Interviewer: Which surface of the target does this binder cover? The target is a Tsi6 domain-containing protein from Gammaproteobacteria, and the design is a 94-residue minibinder.

Target sequence: MNKQSYTAMDYIENALGVIQERKSIHPSFSLYNMAGKQVAYVRDILTGKNKDKSKLHTLNLGAMAAKEFETTDEELARHLSNVNYIASQMAQGLKVILPHEQDNEYLKRQKRYRN

Starting binder: MRIIDFSNPEKAIKDIEKIIDFLDREPKNNYGEEIKEEPEEVMANFLKILLEGLAKRKKVTVLPPVLHYLKSKLSPEEKEELKSELRKILEKLS

The predicted pose of the binder on its target:
């Protein structure tokens, strides 16, 4: 898939897909259920289905990725980290920079502040 | 899931070192408690899969529920035994 056309929703739906695939193997594993609920909440905020943004700063997707999945499921950890990057910006009211855009936006910001 | 590729010793070493570090972390929850086997049985099967992968230089799959179970359910003595066996695998890969 061409990442240049990747949207915030694409990151979110891909993470949900990986979580669902993992749940097909271990449907009762609580970390998959916890991750799935939190990513679905981010999806619902992004689409406007849920307007209560107050829980965005209570999510622990980053901690799950780093502490629970980085060693045990690196692919899932990457997906959760990407959603966390999006969700944390939404929580701060920022214009969301997508994970594949990080280096380019960093360079644009450096030009603005240094020039 | 983590895939350990024993045909790539350099990466396999890093993967196993990460697992040892993971096992050293204090468990906060009983993740993996849906696994019904006794801790010693889960540990023995986990090591069997890794040793077979090492011997055959093949890829093996390690699953999050199994690793979380081992982290949270092994006694301190069993956990030290598991880490000792993992370090023996590291020596054979070096």
């Amino acid at each position: 898939m061409n990442k240049q056309s990747y949207t915030a929703m694409d990151y979110i739906e891909n993470a949900l897909g990986v979580i669902q695939e993992r749940k097909s193997i271990h449907p009762s594993f609580s970390l998959y259920n916890m991750a799935g609920k939190q990513v679905a909440y981010v999806r619902d905020i992004l689409t406007g289905k849920n307007k209560d943004k107050s829980k965005l700063h209570t999510l622990n997707l980053g901690a799950m990725a780093a502490k629970e999945f980085e060693t045990t499921d690196e692919e899932l950890a990457r997906h959760l980290s990407n959603v966390n990057y999006i969700a944390s910006q939404m929580a701060q009211g920022l214009k969301v920079i997508l994970p594949h855009e990080q280096d380019n936006e960093y360079l644009k910001r450096q030009k603005r502040y240094r020039n | 899931m983590r895939i350990i590729d024993f045909s790539n010793p350099e990466k396999a070493i890093k993967d196993i070192e990460k697992i040892i570090d993971f096992l050293d972390r204090e468990p906060k929850n009983n993740y993996g408690e849906e696994i019904k086997e006794e801790p010693e049985e889960v540990m023995a099967n986990f090591l069997k899969i890794l040793l077979e992968g090492l011997a055959k230089r093949k890829k093996v799959t390690v699953l999050p529920p199994v690793l979380h179970y081992l982290k949270s359910k092994l006694s301190p003595e069993e956990k030290e035994e598991l880490k000792s066996e993992l370090r023996k695998i590291l020596e054979k890969l070096s």

Designer: It covers a hydrophobic patch around the target's Phe29 and Leu31, and an acidic stretch from Glu68 to Glu74. The binder meets them with its third helix, its N-terminal strand, its first helix and the loop after that. All structures and outcomes here are computed predictions rather than experimental measurements.

Interviewer: With the starting design as the running best, what does R2V do?

Designer: It gives a predicted loss. Arg2, on the binder's first strand, hydrogen-bonds to the backbone of target Glu70 and Thr71 and forms a salt bridge with Glu74. Valine keeps the backbone pairing with target Thr72 but cannot make those polar side-chain contacts, which probably explains the cost.

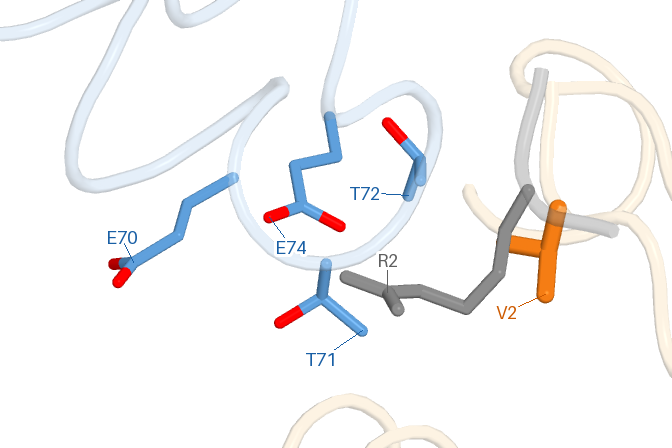
R2V beside target Glu70, Thr71, Thr72 and Glu74, with the old side chain gray, the new one orange and target residues blue. The close-ups each come from a single predicted structure, whose polar contacts are dashed; a bond that most other predictions lack is treated as absent in the text.

Interviewer: What about P65Y, in the third helix?

Designer: A large predicted loss. Binder Pro65 rests against target His26 and Phe29, and with tyrosine the binder has no reliable placement. The bigger ring may not fit there.

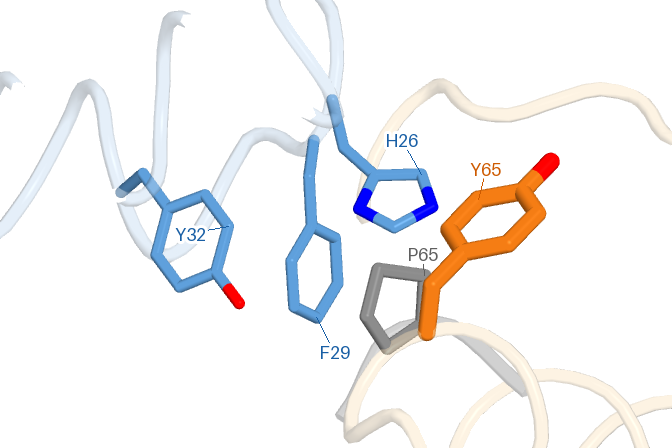
P65Y with target His26, Phe29 and Tyr32.

Interviewer: How does the loop edit Y31R fare?

Designer: The prediction is a loss. Binder Tyr31 lies against target Phe29 and Leu31. Arginine keeps the leucine contact and adds a salt bridge to target Glu68, but leaves Phe29. Covering that aromatic ring seems worth more than the new charge pair.

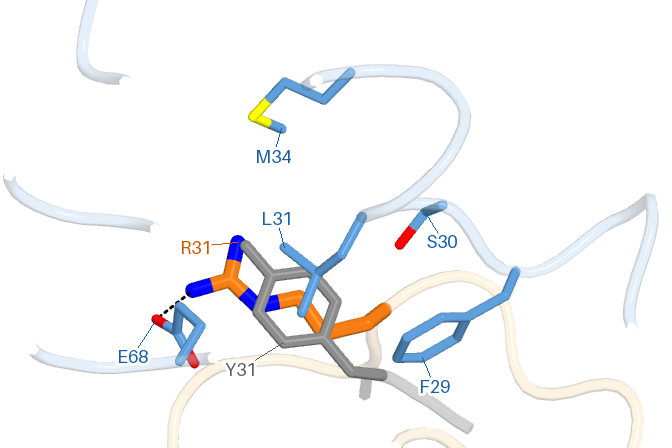
Y31R near target Phe29, Leu31 and Glu68.

Interviewer: And E38D together with K71A?

Designer: That step brings a large predicted loss. The binder's loop residue Glu38 has no stable target contact, and Lys71, in its third helix, only grazes target Glu68. Such sparse contacts don't explain why the binding pose becomes uncertain, and neither edit can be singled out.

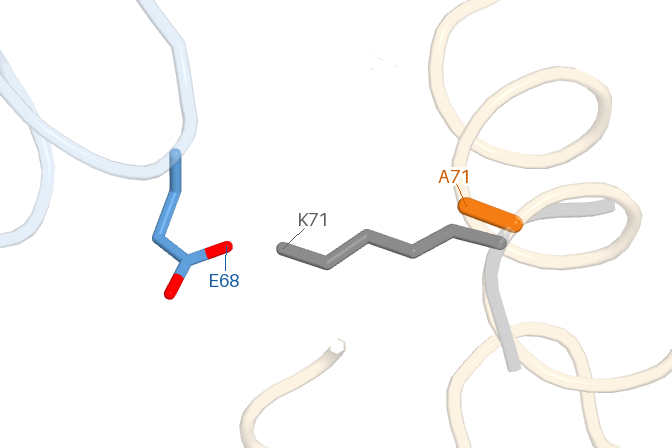
K71A beside target Glu68.

Interviewer: What happens with P64K?

Designer: The predicted loss is large. Pro64, at the start of the binder's third helix, nestles among target Phe29, Phe69, Thr72 and Asp73. With lysine, no convincing complex emerges. A long, charged side chain is probably hard to accommodate in this partly aromatic site.

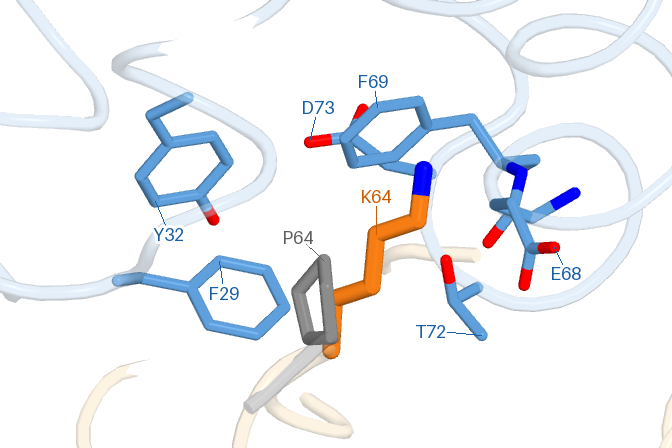
P64K laid onto the earlier design's pose, among target Phe29, Phe69, Thr72 and Asp73.

Interviewer: And P64T, at the same position?

Designer: A predicted gain, so it enters the running best. Thr64 keeps the contacts with target Phe29, Phe69 and Thr72, gives up Asp73, and adds a hydrogen bond to the Thr72 backbone. Threonine is compact like proline but carries a hydroxyl, which plausibly lets it both fit and bond. Elsewhere, binder Met1 gains backbone pairing with target Thr72, while binder Arg2 and Lys18 make new contacts with target Glu74.

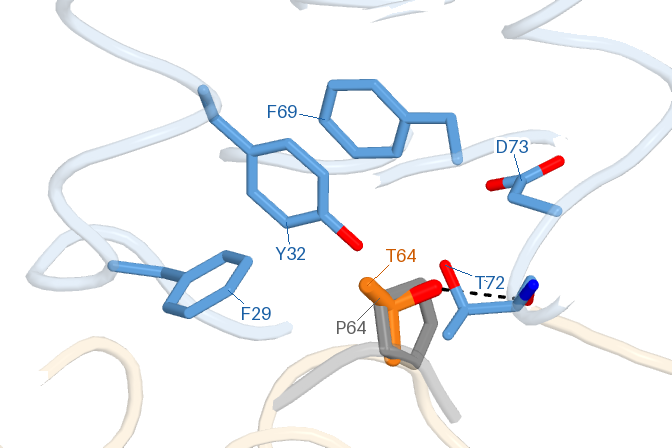
P64T among target Phe29, Phe69, Thr72 and Asp73.

Interviewer: With Thr64 carried forward, what does M43K do?

Designer: The prediction is essentially unchanged, and the edit is not kept. Neither methionine nor lysine at this position in the second helix steadily touches the target. The salt bridge from binder Lys18 to target Glu70 drops out at no evident cost.

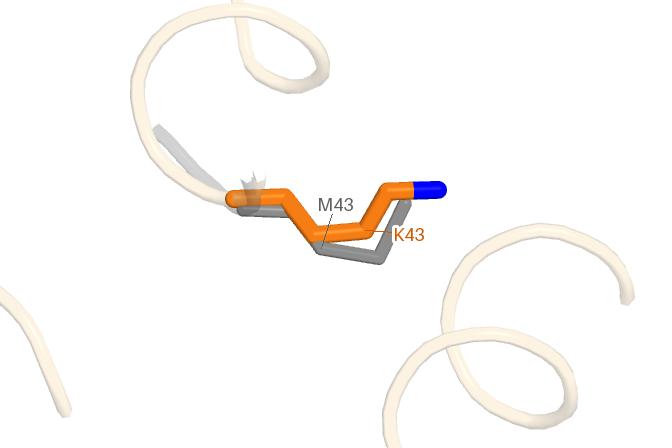
M43K, with no target residue near enough to draw.

Interviewer: How about F22T with E34L?

Designer: Together they produce a large predicted loss. Phe22, in the binder's first helix, leans on target Thr71 and Thr72. The binder's loop residue Glu34 touches target Ser28 and Phe29 and hydrogen-bonds to the Ser30 backbone. The variant has no dependable pose, and losing the ring, the polar group or both could be responsible.

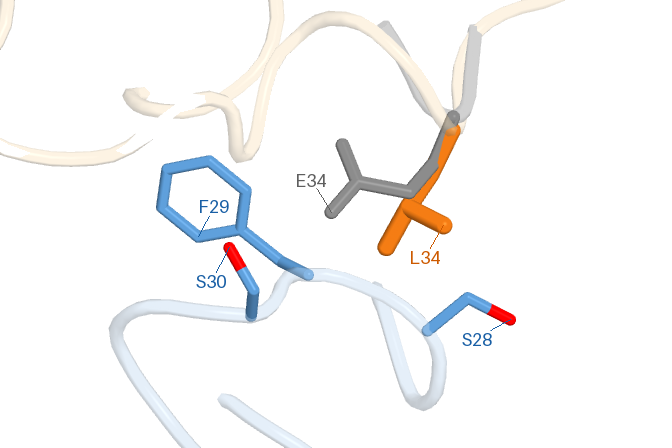
E34L laid onto the earlier design's pose, by target Ser28, Phe29 and Ser30.

Interviewer: What comes of E37L?

Designer: A predicted loss. This binder loop position makes no lasting contact with the target as either glutamate or leucine, so the contacts offer no explanation.

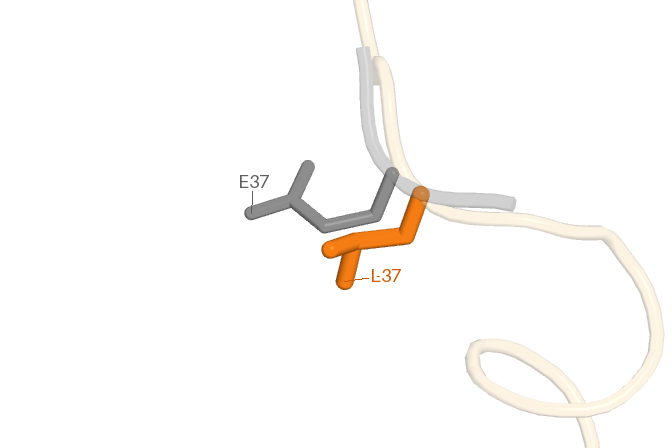
E37L, with no target residue within drawing distance.

Interviewer: And K18E, in the first helix?

Designer: It leads to a large predicted loss. Binder Lys18 forms salt bridges with target Glu70 and Glu74. Glutamate would put a negative charge beside both, and repulsion is a likely reason the binder no longer settles into a clear position.

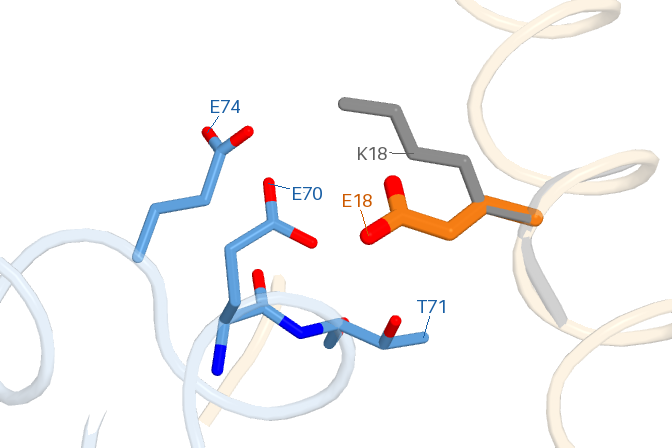
K18E laid onto the earlier design's pose, near target Glu70, Thr71 and Glu74.

Interviewer: Where does H68N come out?

Designer: As a large predicted loss. His68, in the binder's third helix, sits against target Phe29, Leu31 and Glu68 and hydrogen-bonds to that glutamate's backbone. With asparagine the placement is uncertain. An amide can also form hydrogen bonds, so the ring's reach and flat surface may be what is missed.

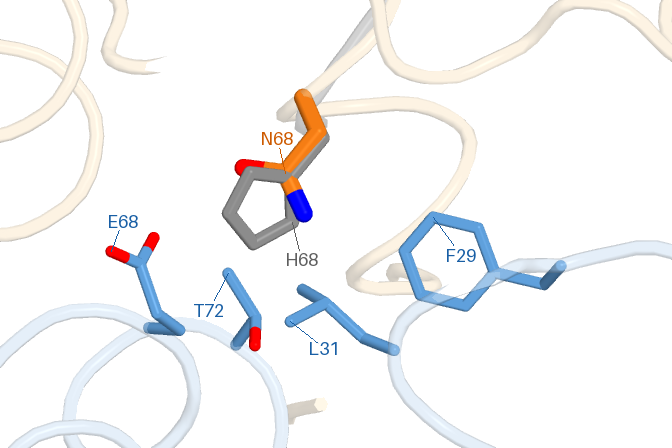
H68N laid onto the earlier design's pose, with target Phe29, Leu31 and Glu68.

Interviewer: What does T64L do?

Designer: A large loss is predicted, with no trustworthy pose. Leucine lacks the hydroxyl that can bond to the backbone of target Thr72, but so does proline, which is tolerated. Since lysine also does badly, crowding near target Phe29 and Phe69 is the more consistent inference.

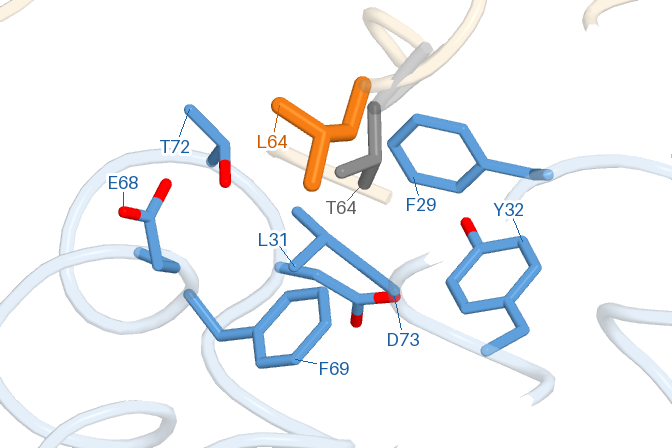
T64L among target Phe29, Phe69 and Thr72.

Interviewer: How do Y31L and H68F do together?

Designer: They give a large predicted loss. Both new side chains still touch target Phe29 and Leu31, and the phenylalanine also reaches Thr72. However, target Glu68 loses its contact with binder position 31 and its backbone hydrogen bond with the histidine. Binder Lys18 also lets go of target Glu70, and binder Arg25 of the target's Lys67 backbone. Hydrophobic coverage alone appears insufficient, though the cost can't be divided between the edits.

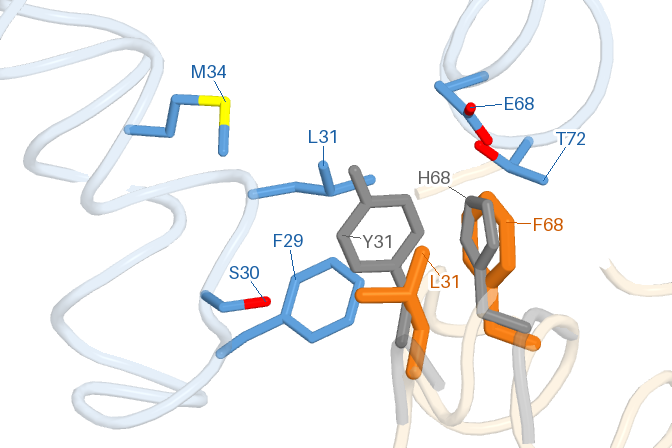
H68F and Y31L with target Phe29, Leu31, Glu68 and Thr72.

Interviewer: What about G32V with T64P?

Designer: The pair shows a large predicted loss and no well-defined complex. Restoring proline removes the hydroxyl beside target Thr72. Binder Gly32 only brushes target Phe29, but glycine allows loop shapes that valine resists, so both edits may contribute.

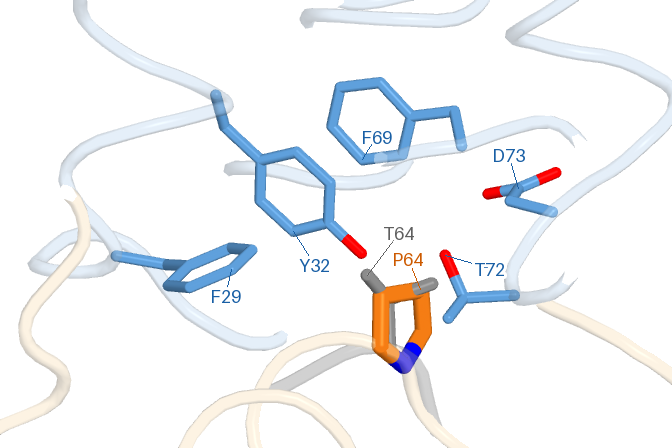
T64P near target Phe29, Phe69, Thr72 and Asp73.

Interviewer: And N29V with T64P?

Designer: This step is also a large predicted loss. Binder Pro64 resumes its original contacts, without the hydrogen bond to target Thr72. In the binder's loop, Asn29 has no steady partner on the target, and valine just skims target Ser30. The drop is bigger than the earlier gain from P64T, which hints that N29V costs something too, but it never appears alone.

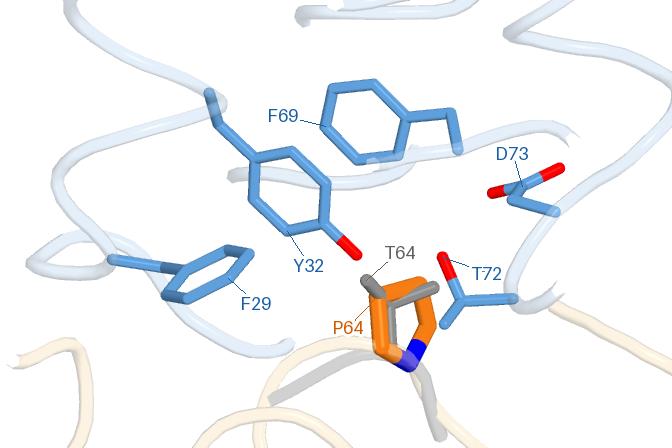
T64P with target Phe29, Tyr32, Phe69 and Thr72.

Interviewer: How does R2T fare?

Designer: It suffers a large predicted loss. Threonine keeps the strand's backbone pairing and hydrogen-bonds to the backbone of target Thr71 and Thr72, but no longer reaches Glu70 or Glu74. Binder Tyr31 also slips off target Glu68. As with valine, a short, neutral side chain seems a poor substitute for arginine on this acidic surface.

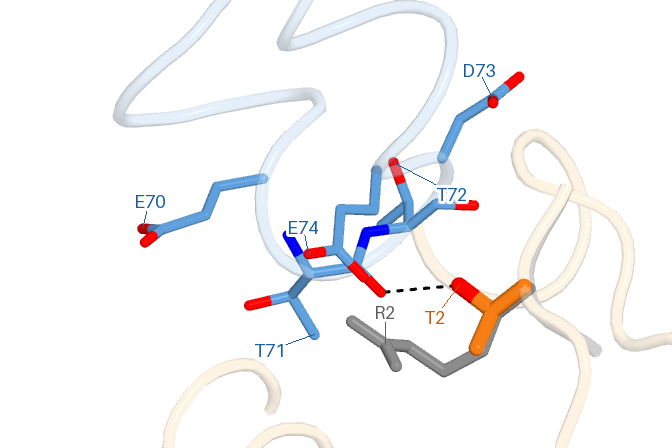
R2T beside target Glu70, Thr71, Thr72 and Glu74.

Interviewer: What happens with Y31I and T64E?

Designer: The result is a large predicted loss, and the binder's position is unresolved. Isoleucine removes the ring lying on target Phe29, Leu31 and Glu68, while glutamate brings length and negative charge near target Phe69 and Asp73. That fits a preference for compact residues at binder position 64, although either edit could be the cause.

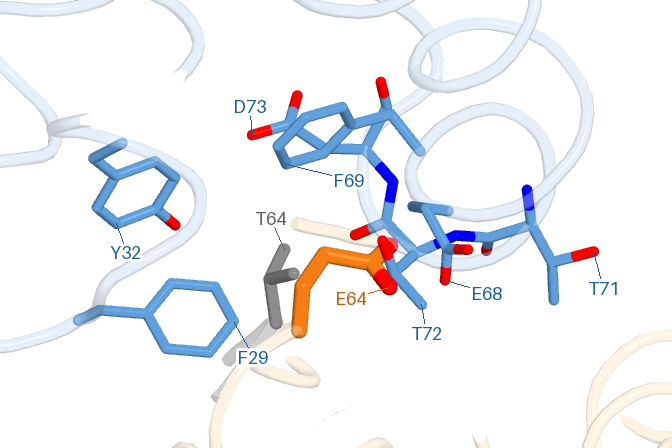
T64E laid onto the earlier design's pose, among target Phe29, Phe69, Thr72 and Asp73.

Interviewer: And E17K with L63D?

Designer: They bring a predicted gain, and both join the running best. Leu63, in the loop just before the binder's third helix, hardly reaches target His26, whereas aspartate lies against it and forms a hydrogen bond. A carboxylate is a natural partner for a histidine ring's NH. Binder Arg2 also adds contact with target Thr72. Position 17, in the binder's first helix, has no steady target contact either way. The new bond is a plausible explanation, but Lys17 could help through overall charge, and nothing separates the two.

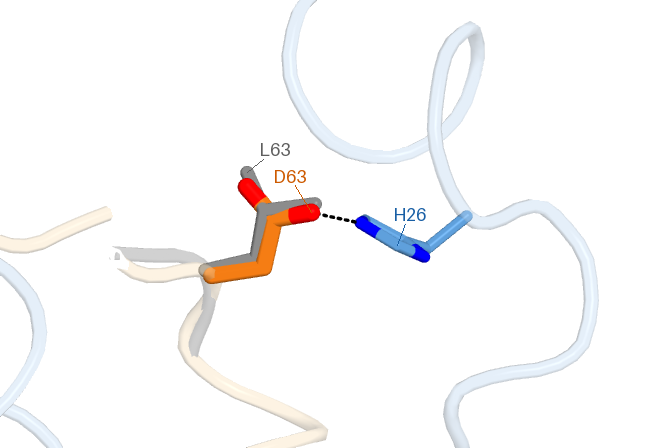
L63D beside target His26.

Interviewer: Which design is best overall?

Designer: The one carrying E17K, L63D and P64T. It is a large predicted gain over the start, with a confidently modelled interface.

Final binder: MRIIDFSNPEKAIKDIKKIIDFLDREPKNNYGEEIKEEPEEVMANFLKILLEGLAKRKKVTVDTPVLHYLKSKLSPEEKEELKSELRKILEKLS

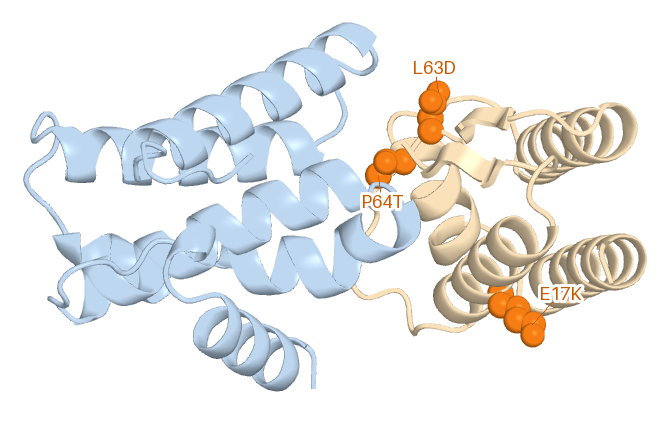
The whole final complex, with the target pale blue, the binder pale orange and the side chains changed by E17K, L63D and P64T as orange spheres.

Interviewer: So what does this target want from a binder?

Designer: Along the target's acidic stretch, the predictions favor long, positive side chains. In the final design, binder Arg2 and Lys18 pair with target Glu74, and binder Lys71 with target Glu68. The target's backbone is a partner too, hydrogen-bonding with binder Met1, Arg2, Arg25, Thr64 and His68.

Around target Phe29 and Leu31, they favor rings with a polar group, as in binder Tyr31 and His68, alongside compact residues: threonine at binder position 64 and proline at 65. Binder Phe22 and Glu34 look worth keeping, and Asp63 appears to suit target His26, though that evidence comes from paired edits.

On the binder, the predictions argue against long or bulky side chains at 64 and 65, short neutral ones at 2, a negative charge at 18, and giving up the polar rings at 31 and 68.